The starting design is a 122-residue nanobody (VHH) modelled against a periplasmic or secreted lipoprotein, possibly just one domain of it. The nanobody sets CDR1 and part of its framework against the target's strands, while CDR3 stretches across those strands to a neighbouring helix. No binding measurements enter into what follows, and every structure and outcome is a prediction.

Target sequence: MTKVPTLPYTKIVRALQRDGWTIVRQTGSHIRLQKHIGTEVLKLIVPAHRPVKRSTLAHILEQARLSPDRFLELL

Starting nanobody: QVQLVESGGGVVQAGGSLRLSCAASGSNVRLEEMAWYRQAPGNVRRLVAAIDVGGGTTNYEDSVRGRFTISRDNAENTVSLQMNSLKPEDTAIYYCNVLYQDLRTGGYYESWGQGTQVTVSS

Predicted structure:
């Protein structure tokens, strides 16, 4: 299993944006993103006020349908 | 998963008031934000008001600022929307929304209520 680091949320959001995600709303401590794939709309939530733990990032990448290797290329 | 129970919708005359309530429940979750959205005819769901569970910070759509107040009951994971000085353009289906962390996985999710109709007659 490829190990993902603990990262600040800004780097995670930037990598997601490079993968075609757009920010749709940020309120308080959370950023909502979406990505259109054909007729499907994928949705994500990234916490915005603390370093993102490895387990949380791994789950975000699962929801984003991003492999850890591809994510690391987008950093 | 978080379950949401909404109440308080109905029909009211312009200038009147309504109070919406939404109770959130779930195991192994941490609630992060509770909010109200509304959907007027034409199928666009828009944020009305949100409250950060941790810090209590509120955010309002410009058209409701000063008329609507979002509040949270710390003890019961309940969010309320006090709607004063209602106008016909406030007519919509109002949806409760919660953003939460699943404590077993660390993932973040949202849940929606089924919606409650608010109708403001002139």
């Amino acid at each position: 299993m490829t190990k993902v680091p603990t990262l600040p949320y800004t780097k995670i959001v930037r990598a997601l944006q490079r993968d075609g995600w757009t920010i749709v709303r940020q309120t308080g401590s959370h950023i909502r993103l979406q990505k259109h794939i054909g007729t499907e709309v994928l949705k994500l939530i990234v916490p915005a006020h603390r370093p993102v733990k490895r387990s949380t990032l791994a789950h975000i990448l699962e929801q984003a349908r991003l492999s850890p290797d591809r994510f690391l290329e987008l950093l | 998963q978080v379950q949401l129970v909404e109440s308080g919708g109905g029909v009211v005359q312009a200038g009147g008031s309504l109070r919406l309530s939404c109770a959130a429940s779930g195991s192994n979750v941490r609630l992060e934000e509770m909010a109200w959205y509304r959907q007027a005819p034409g199928n666009v769901r828009r944020l009305v008001a949100a409250i950060d569970v941790g810090g209590g910070t509120t955010n309002y759509e410009d058209s409701v600022r000063g008329r609507f107040t979002i509040s949270r009951d710390n003890a019961e994971n309940t969010v309320s929307l006090q709607m004063n000085s209602l106008k016909p353009e406030d007519t919509a289906i109002y949806y409760c929304n919660v953003l939460y962390q699943d404590l077993r996985t660390g993932g973040y999710y949202e849940s929606w209520g089924q919606g409650t109709q608010v109708t403001v007659s002139s």

Numbering runs sequentially along each chain and follows no antibody scheme. In the binder's CDR1, Glu33 forms salt bridges with target Arg25 and Arg32 and a hydrogen bond to Thr27, while Glu32 rests against target His30. Framework residues Tyr37 and Leu47 meet target Arg25. In CDR3, Asn97 and Glu110 engage target Arg32, Leu99 and Tyr108 cover target His30 and Ile45, and Tyr109 reaches target His59 on the helix.

Every change is in the binder, and each mutant is compared with the template, meaning the best design up to that point.

As a variant of the starting template, p.Glu33Lys is predicted to be a weaker binder. The CDR1 glutamate pairs with target Arg25 and Arg32, and the change puts a positive charge in its place. The mutant cannot be placed reliably on the target, so there are no new contacts to read, but lost salt bridges and repulsion from the arginines are the likely explanation. Glu33 stays.

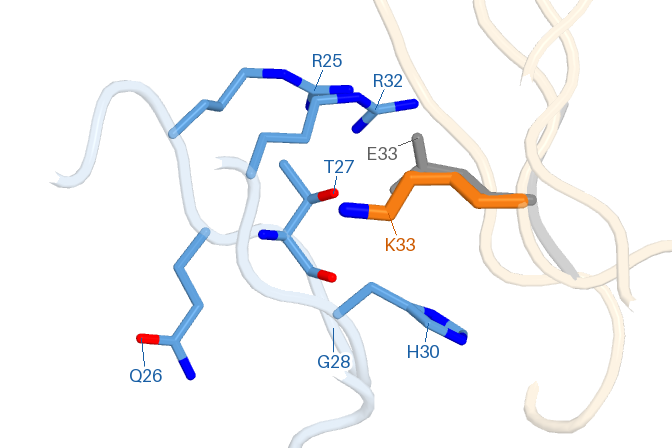
The p.Glu33Lys change laid onto the starting pose near target Arg25, Thr27 and Arg32, with the old side chain gray, the new one orange and target residues blue. Here and below, any dashes link polar atoms that lie close in one sampled model; some don't hold up in repeat predictions, and the text doesn't count them.

With p.Arg30Ala and p.Asp52Glu together, the modelled association seems to hold. Binder position 30, in CDR1, has no lasting contact as either arginine or alanine. In CDR2, Asp52 only grazes target Ser29, whereas the longer glutamate lies against target Gly28 and hydrogen bonds to the Ser29 backbone. The extra reach brings no net gain in this pairing, and neither change is kept.

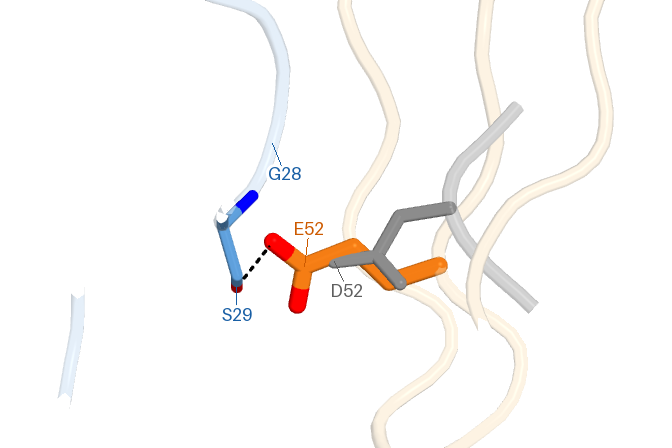
The p.Asp52Glu change beside target Gly28 and Ser29.

The computed verdict on p.Leu99Ile is improved binding. Leucine at this CDR3 position touches target His30 and Ile45, and isoleucine adds target Arg32. Isoleucine branches closer to the backbone, which may suit this patch of strand surface better. The surroundings adjust too. Binder Glu33, Tyr37 and Thr105 settle against target Thr27, Arg25 and His59 respectively, while Glu33 and Leu47 lose their contacts with Arg25. This mutant becomes the template.

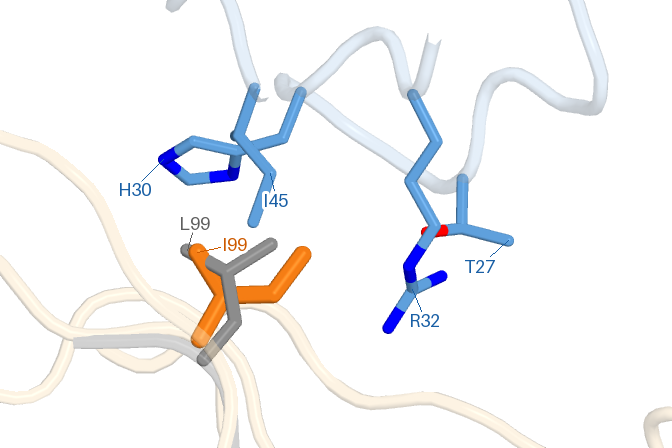
The p.Leu99Ile change among target Thr27, His30, Arg32 and Ile45.

Predicted affinity following p.Asp52Glu alone, with the new template as reference, is maintained. Glutamate again replaces a glancing touch on target Ser29 with a backbone hydrogen bond and contact with Gly28. A hydrogen bond on an exposed loop competes with water, which may be why it earns so little. Asp52 remains.

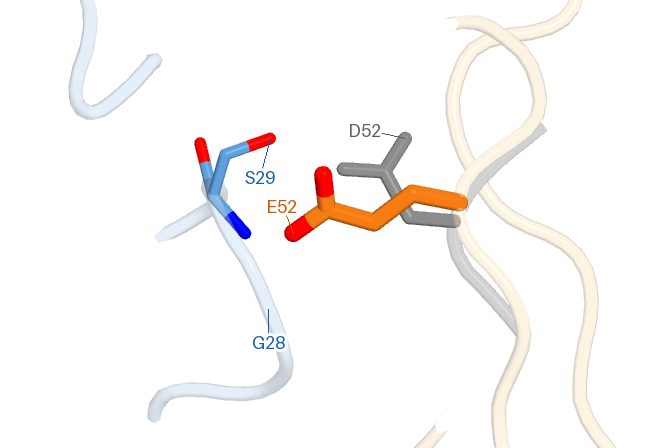
The p.Asp52Glu change next to the target's Gly28 and Ser29.

As a variant of the template, p.Tyr108Glu is expected to bind more weakly. This CDR3 tyrosine spreads over target His30, Ile45, Pro47 and Thr56, and here it also hydrogen bonds to target Arg50. Glutamate retains only Ile45 and Pro47. It probably covers too little surface and puts a charge against nonpolar side chains, so the target's many basic residues do not make an acid welcome everywhere. Tyr108 is retained.

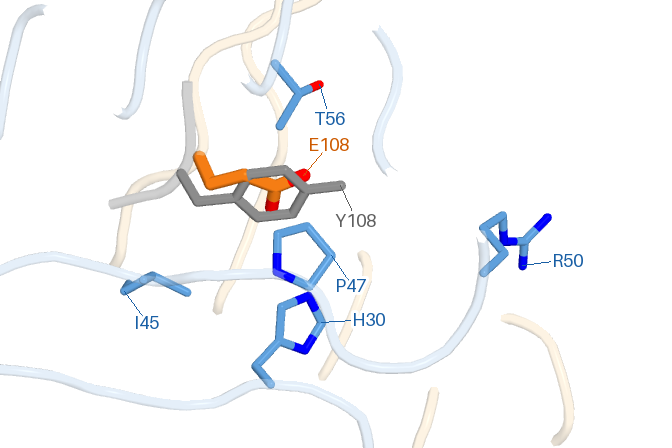
The p.Tyr108Glu change with target His30, Ile45, Pro47, Arg50 and Thr56.

With p.Ile99Leu and p.Tyr109Asp, the predicted association seems to deteriorate. In the template, Ile99 sits on target His30, Arg32 and Ile45, while Tyr109 hydrogen bonds to target His59 and leans on Gln63. The mutant has no dependable pose. Since going back to leucine undoes an earlier gain, the aspartate's share of the loss is unknown. Both changes are dropped.

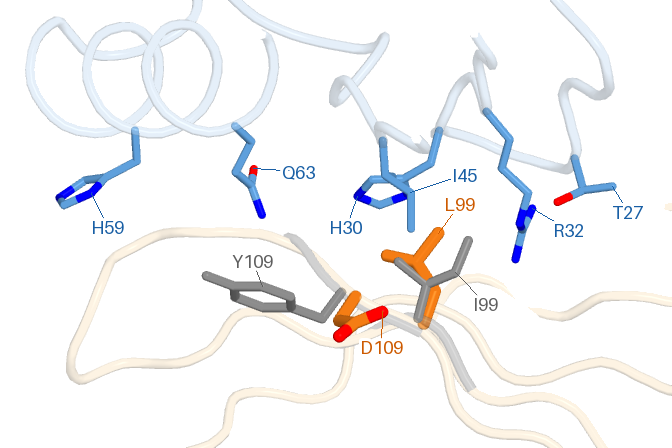
The p.Ile99Leu and p.Tyr109Asp changes with target His30, Arg32, Ile45, His59 and Gln63.

The verdict on p.Gln101Glu with p.Gly106Asn is greatly improved binding in the model. Both positions are in CDR3 and start out almost idle, with Gln101 brushing target Arg50 and Thr56, and Gly106 brushing Thr56. Glu101 now forms a salt bridge with target Lys53. Asn106 fits against Ser55 and Thr56 on the target helix, hydrogen bonding to Ser55 and making a backbone hydrogen bond with Thr56.

Elsewhere, binder Glu33 gains a hydrogen bond to target His30, Thr105 leaves target His59, and binder Arg30 ends up near the like charge of Lys53. An acid facing a lysine and an amide facing hydroxyl-bearing residues both make chemical sense, but the credit cannot be divided between them. Both go into the template.

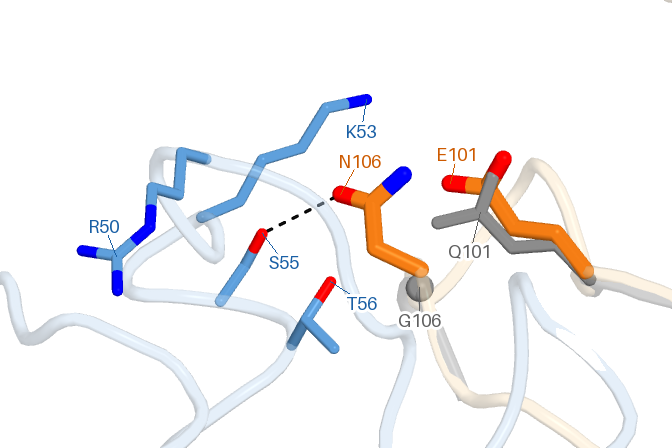
The p.Gln101Glu and p.Gly106Asn changes with target Arg50, Lys53, Ser55 and Thr56.

Following p.Glu32Ser and p.Gly55Ser, predicted affinity increases relative to the template. In CDR1, Glu32 both hydrogen bonds to target His30 and presses against it, and serine keeps the hydrogen bond with less bulk. Binder position 55, in CDR2, stays clear of the target either way. A compact polar group may sit more comfortably beside His30, but the contacts do not really explain the gain, and neither change is tested alone. Both are carried forward.

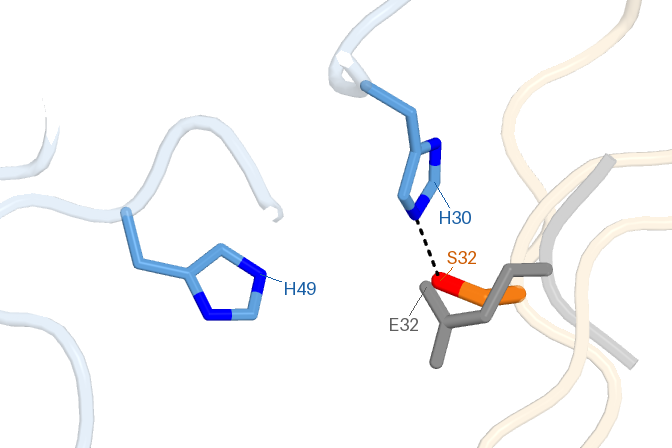
The p.Glu32Ser change near target His30 and His49.

The variant carrying p.Glu101Trp and p.Tyr108Met is predicted to be a far weaker binder than the template. Tryptophan gives up the salt bridge with target Lys53 and lies against Pro47, His49 and Thr56 instead. Methionine keeps target His30, Ile45 and Pro47 but misses Thr56. Binder Glu33 and Asn106 also fit less closely against target Thr27 and Ser55, although binder Arg30 is no longer near Lys53. The new hydrophobic contact apparently cannot make up for what is lost, though either change could dominate. Neither is adopted.

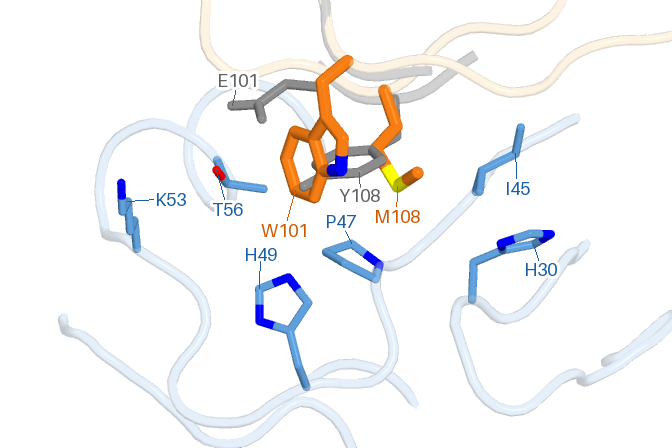
The p.Glu101Trp and p.Tyr108Met changes with target His30, Ile45, Pro47, His49, Lys53 and Thr56.

With p.Ile99Leu on its own, the computed association seems to weaken. This time leucine touches the same target residues as isoleucine: His30, Arg32 and Ile45. The differences lie elsewhere, as binder Glu33 loses its hydrogen bond to His30 and its close fit against Thr27. Binder Thr105 regains target His59 and binder Arg30 moves away from target Lys53, without rescuing the mutant. Isoleucine has now beaten leucine in two backgrounds, perhaps because its shape seats the neighbouring residues better. Ile99 stays.

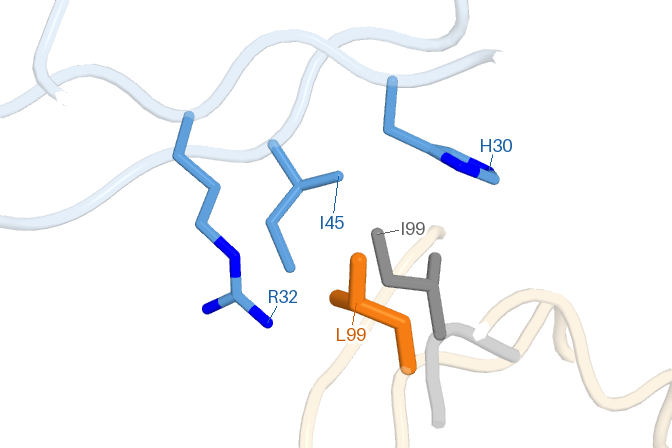
The p.Ile99Leu change against target His30, Arg32 and Ile45.

For p.Asn106His with p.Glu110Ile, the predicted verdict is sharply reduced binding. These CDR3 changes remove both the asparagine that hydrogen bonds to the target helix and the glutamate that pairs with target Arg32 and touches Ile45. No trustworthy pose emerges. Isoleucine cannot form a salt bridge, and histidine may be too bulky beside target Ser55 and Thr56, but their effects cannot be separated. The template stands.

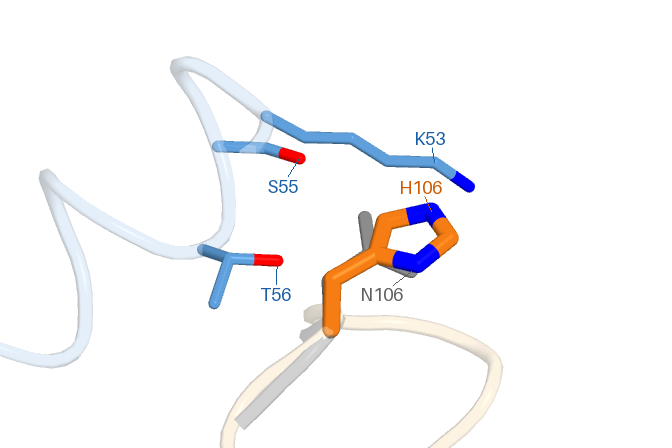
The p.Asn106His change near target Lys53, Ser55 and Thr56.

Expected affinity after p.Asp52Glu, measured against the current template only in the model, is maintained. By now Asp52 has its own hydrogen bond to target Ser29, and glutamate trades it for one to the Ser29 backbone plus contact with Gly28. This loop seems to accept either length of acid, and Asp52 is left in place.

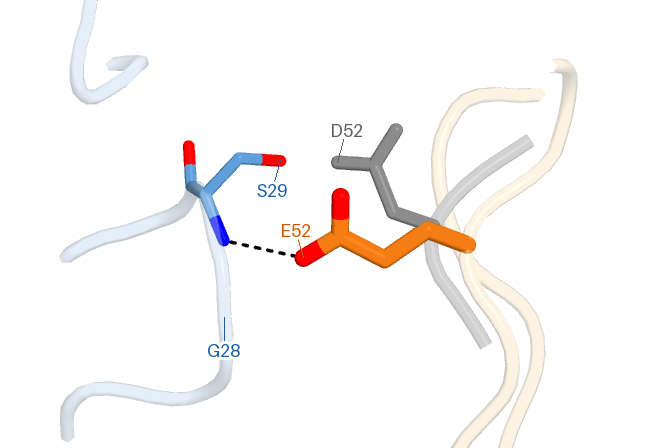
The p.Asp52Glu change at the target loop carrying Gly28 and Ser29.

As a variant of the template, p.Glu33Ile with p.Ile99Thr is computed to be a much weaker binder. Glu33 at this stage hydrogen bonds to target Thr27 and His30, which an isoleucine side chain cannot do. Threonine keeps the branching of Ile99 but offers a smaller, more polar surface to target His30, Arg32 and Ile45. The mutant's position on the target is uncertain, so these reasons are inferred from the template, and either or both may apply. Both changes are discarded.

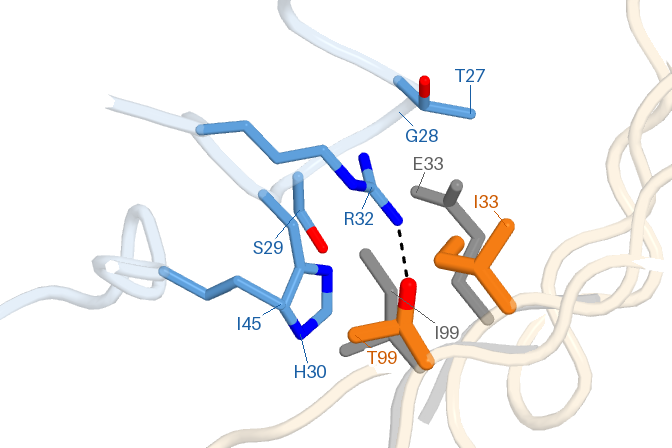
The p.Glu33Ile and p.Ile99Thr changes with target Thr27, His30, Arg32 and Ile45.

With p.Tyr100Phe, the modelled association seems to hold. Although this CDR3 residue lies between Ile99 and Glu101, neither ring makes a persistent contact with the target, so the hydroxyl presumably has little to offer the interface. Tyr100 remains.

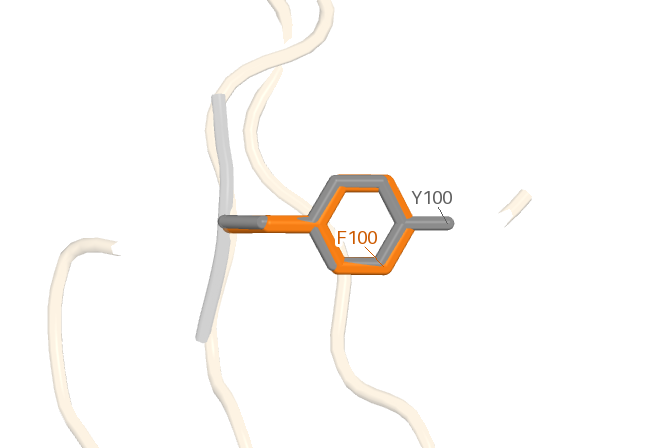
The p.Tyr100Phe change, with no target residue close enough to draw.

The computed verdict on p.Tyr109His is essentially unchanged binding. Tyrosine lies against target His59 and hydrogen bonds to it, while histidine only skims target Ile45, His59 and Gln63. That such a loosening costs so little suggests this CDR3 contact is a secondary one. The template keeps Tyr109.

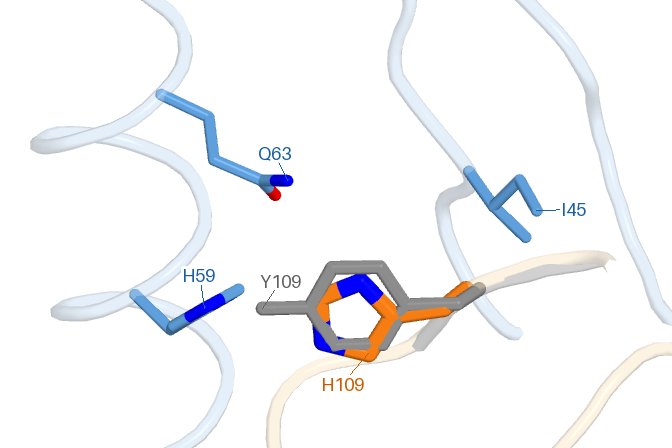
The p.Tyr109His change near target Ile45, His59 and Gln63.

Predicted affinity following p.Ser32Tyr falls steeply from that of the template. Serine hydrogen bonds to target His30, whereas tyrosine merely rests against it, and the neighbouring binder Glu33 loses its hydrogen bond to His30 as well. The large ring probably disturbs the polar arrangement around that histidine. Ser32 is retained.

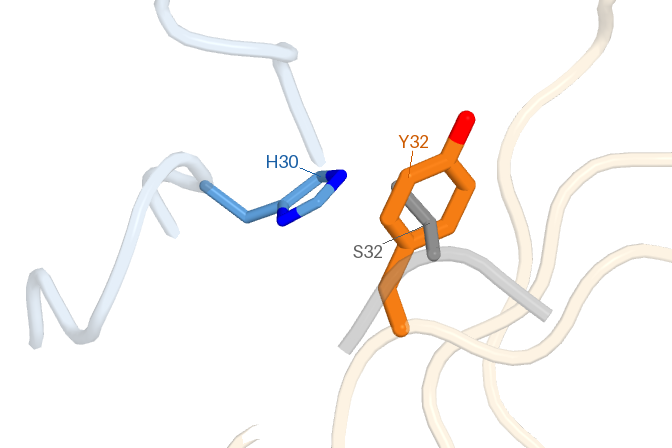
The p.Ser32Tyr change beside target His30.

As a variant of the template, p.Asn28Gly is predicted to be about equally effective. This CDR1 position holds no regular contact with the target before or after, which fits the neutral result. The change is not kept.

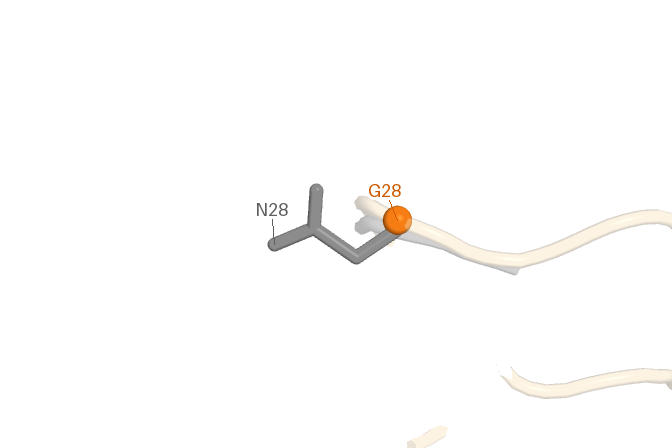
The p.Asn28Gly change, with no target residue within drawing range.

The best design overall carries p.Glu32Ser, p.Gly55Ser, p.Leu99Ile, p.Gln101Glu and p.Gly106Asn. It is predicted to bind far better than the starting nanobody, though confidence in its modelled interface is only moderate.

Final nanobody: QVQLVESGGGVVQAGGSLRLSCAASGSNVRLSEMAWYRQAPGNVRRLVAAIDVGSGTTNYEDSVRGRFTISRDNAENTVSLQMNSLKPEDTAIYYCNVIYEDLRTNGYYESWGQGTQVTVSS

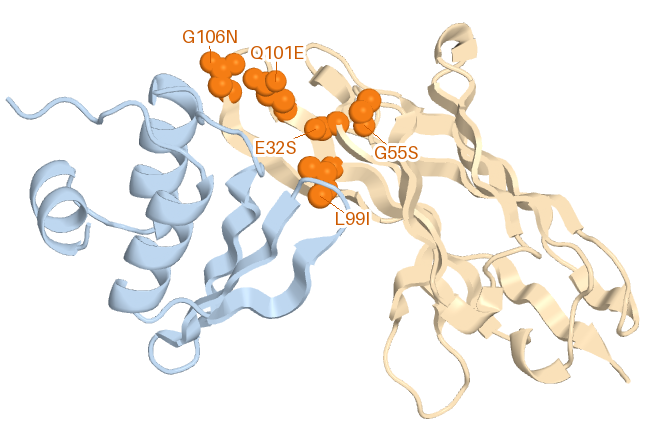
The whole final complex, with the target pale blue, the binder pale orange and the side chains that differ from the start as orange spheres.

For this target, the predictions favor a hydrophobic core on the strands with well-matched polar groups around it. The core is isoleucine at binder position 99, over target His30, Arg32 and Ile45, and a broad aromatic side chain at 108, spanning His30, Ile45, Pro47 and Thr56. In CDR1, they favor a small hydrogen-bonding residue at 32 and glutamate at 33, serving target His30 and Thr27. They also favor glutamates at 101 and 110, facing target Lys53 and Arg32, and asparagine at 106 against the helix, although the evidence for these three comes from paired changes. Binder Tyr37 and Asn97 hydrogen bond to target Arg25 and Arg32 but are untested.

Binder positions 28, 52, 100 and 109 tolerate the substitutions tried, with no predicted gain, though 109 does so only for histidine. The predictions argue against a positive charge at 33, a bulky ring at 32, leucine at 99 and an acid at 108, and against combinations that trade the interface glutamates for hydrophobic side chains.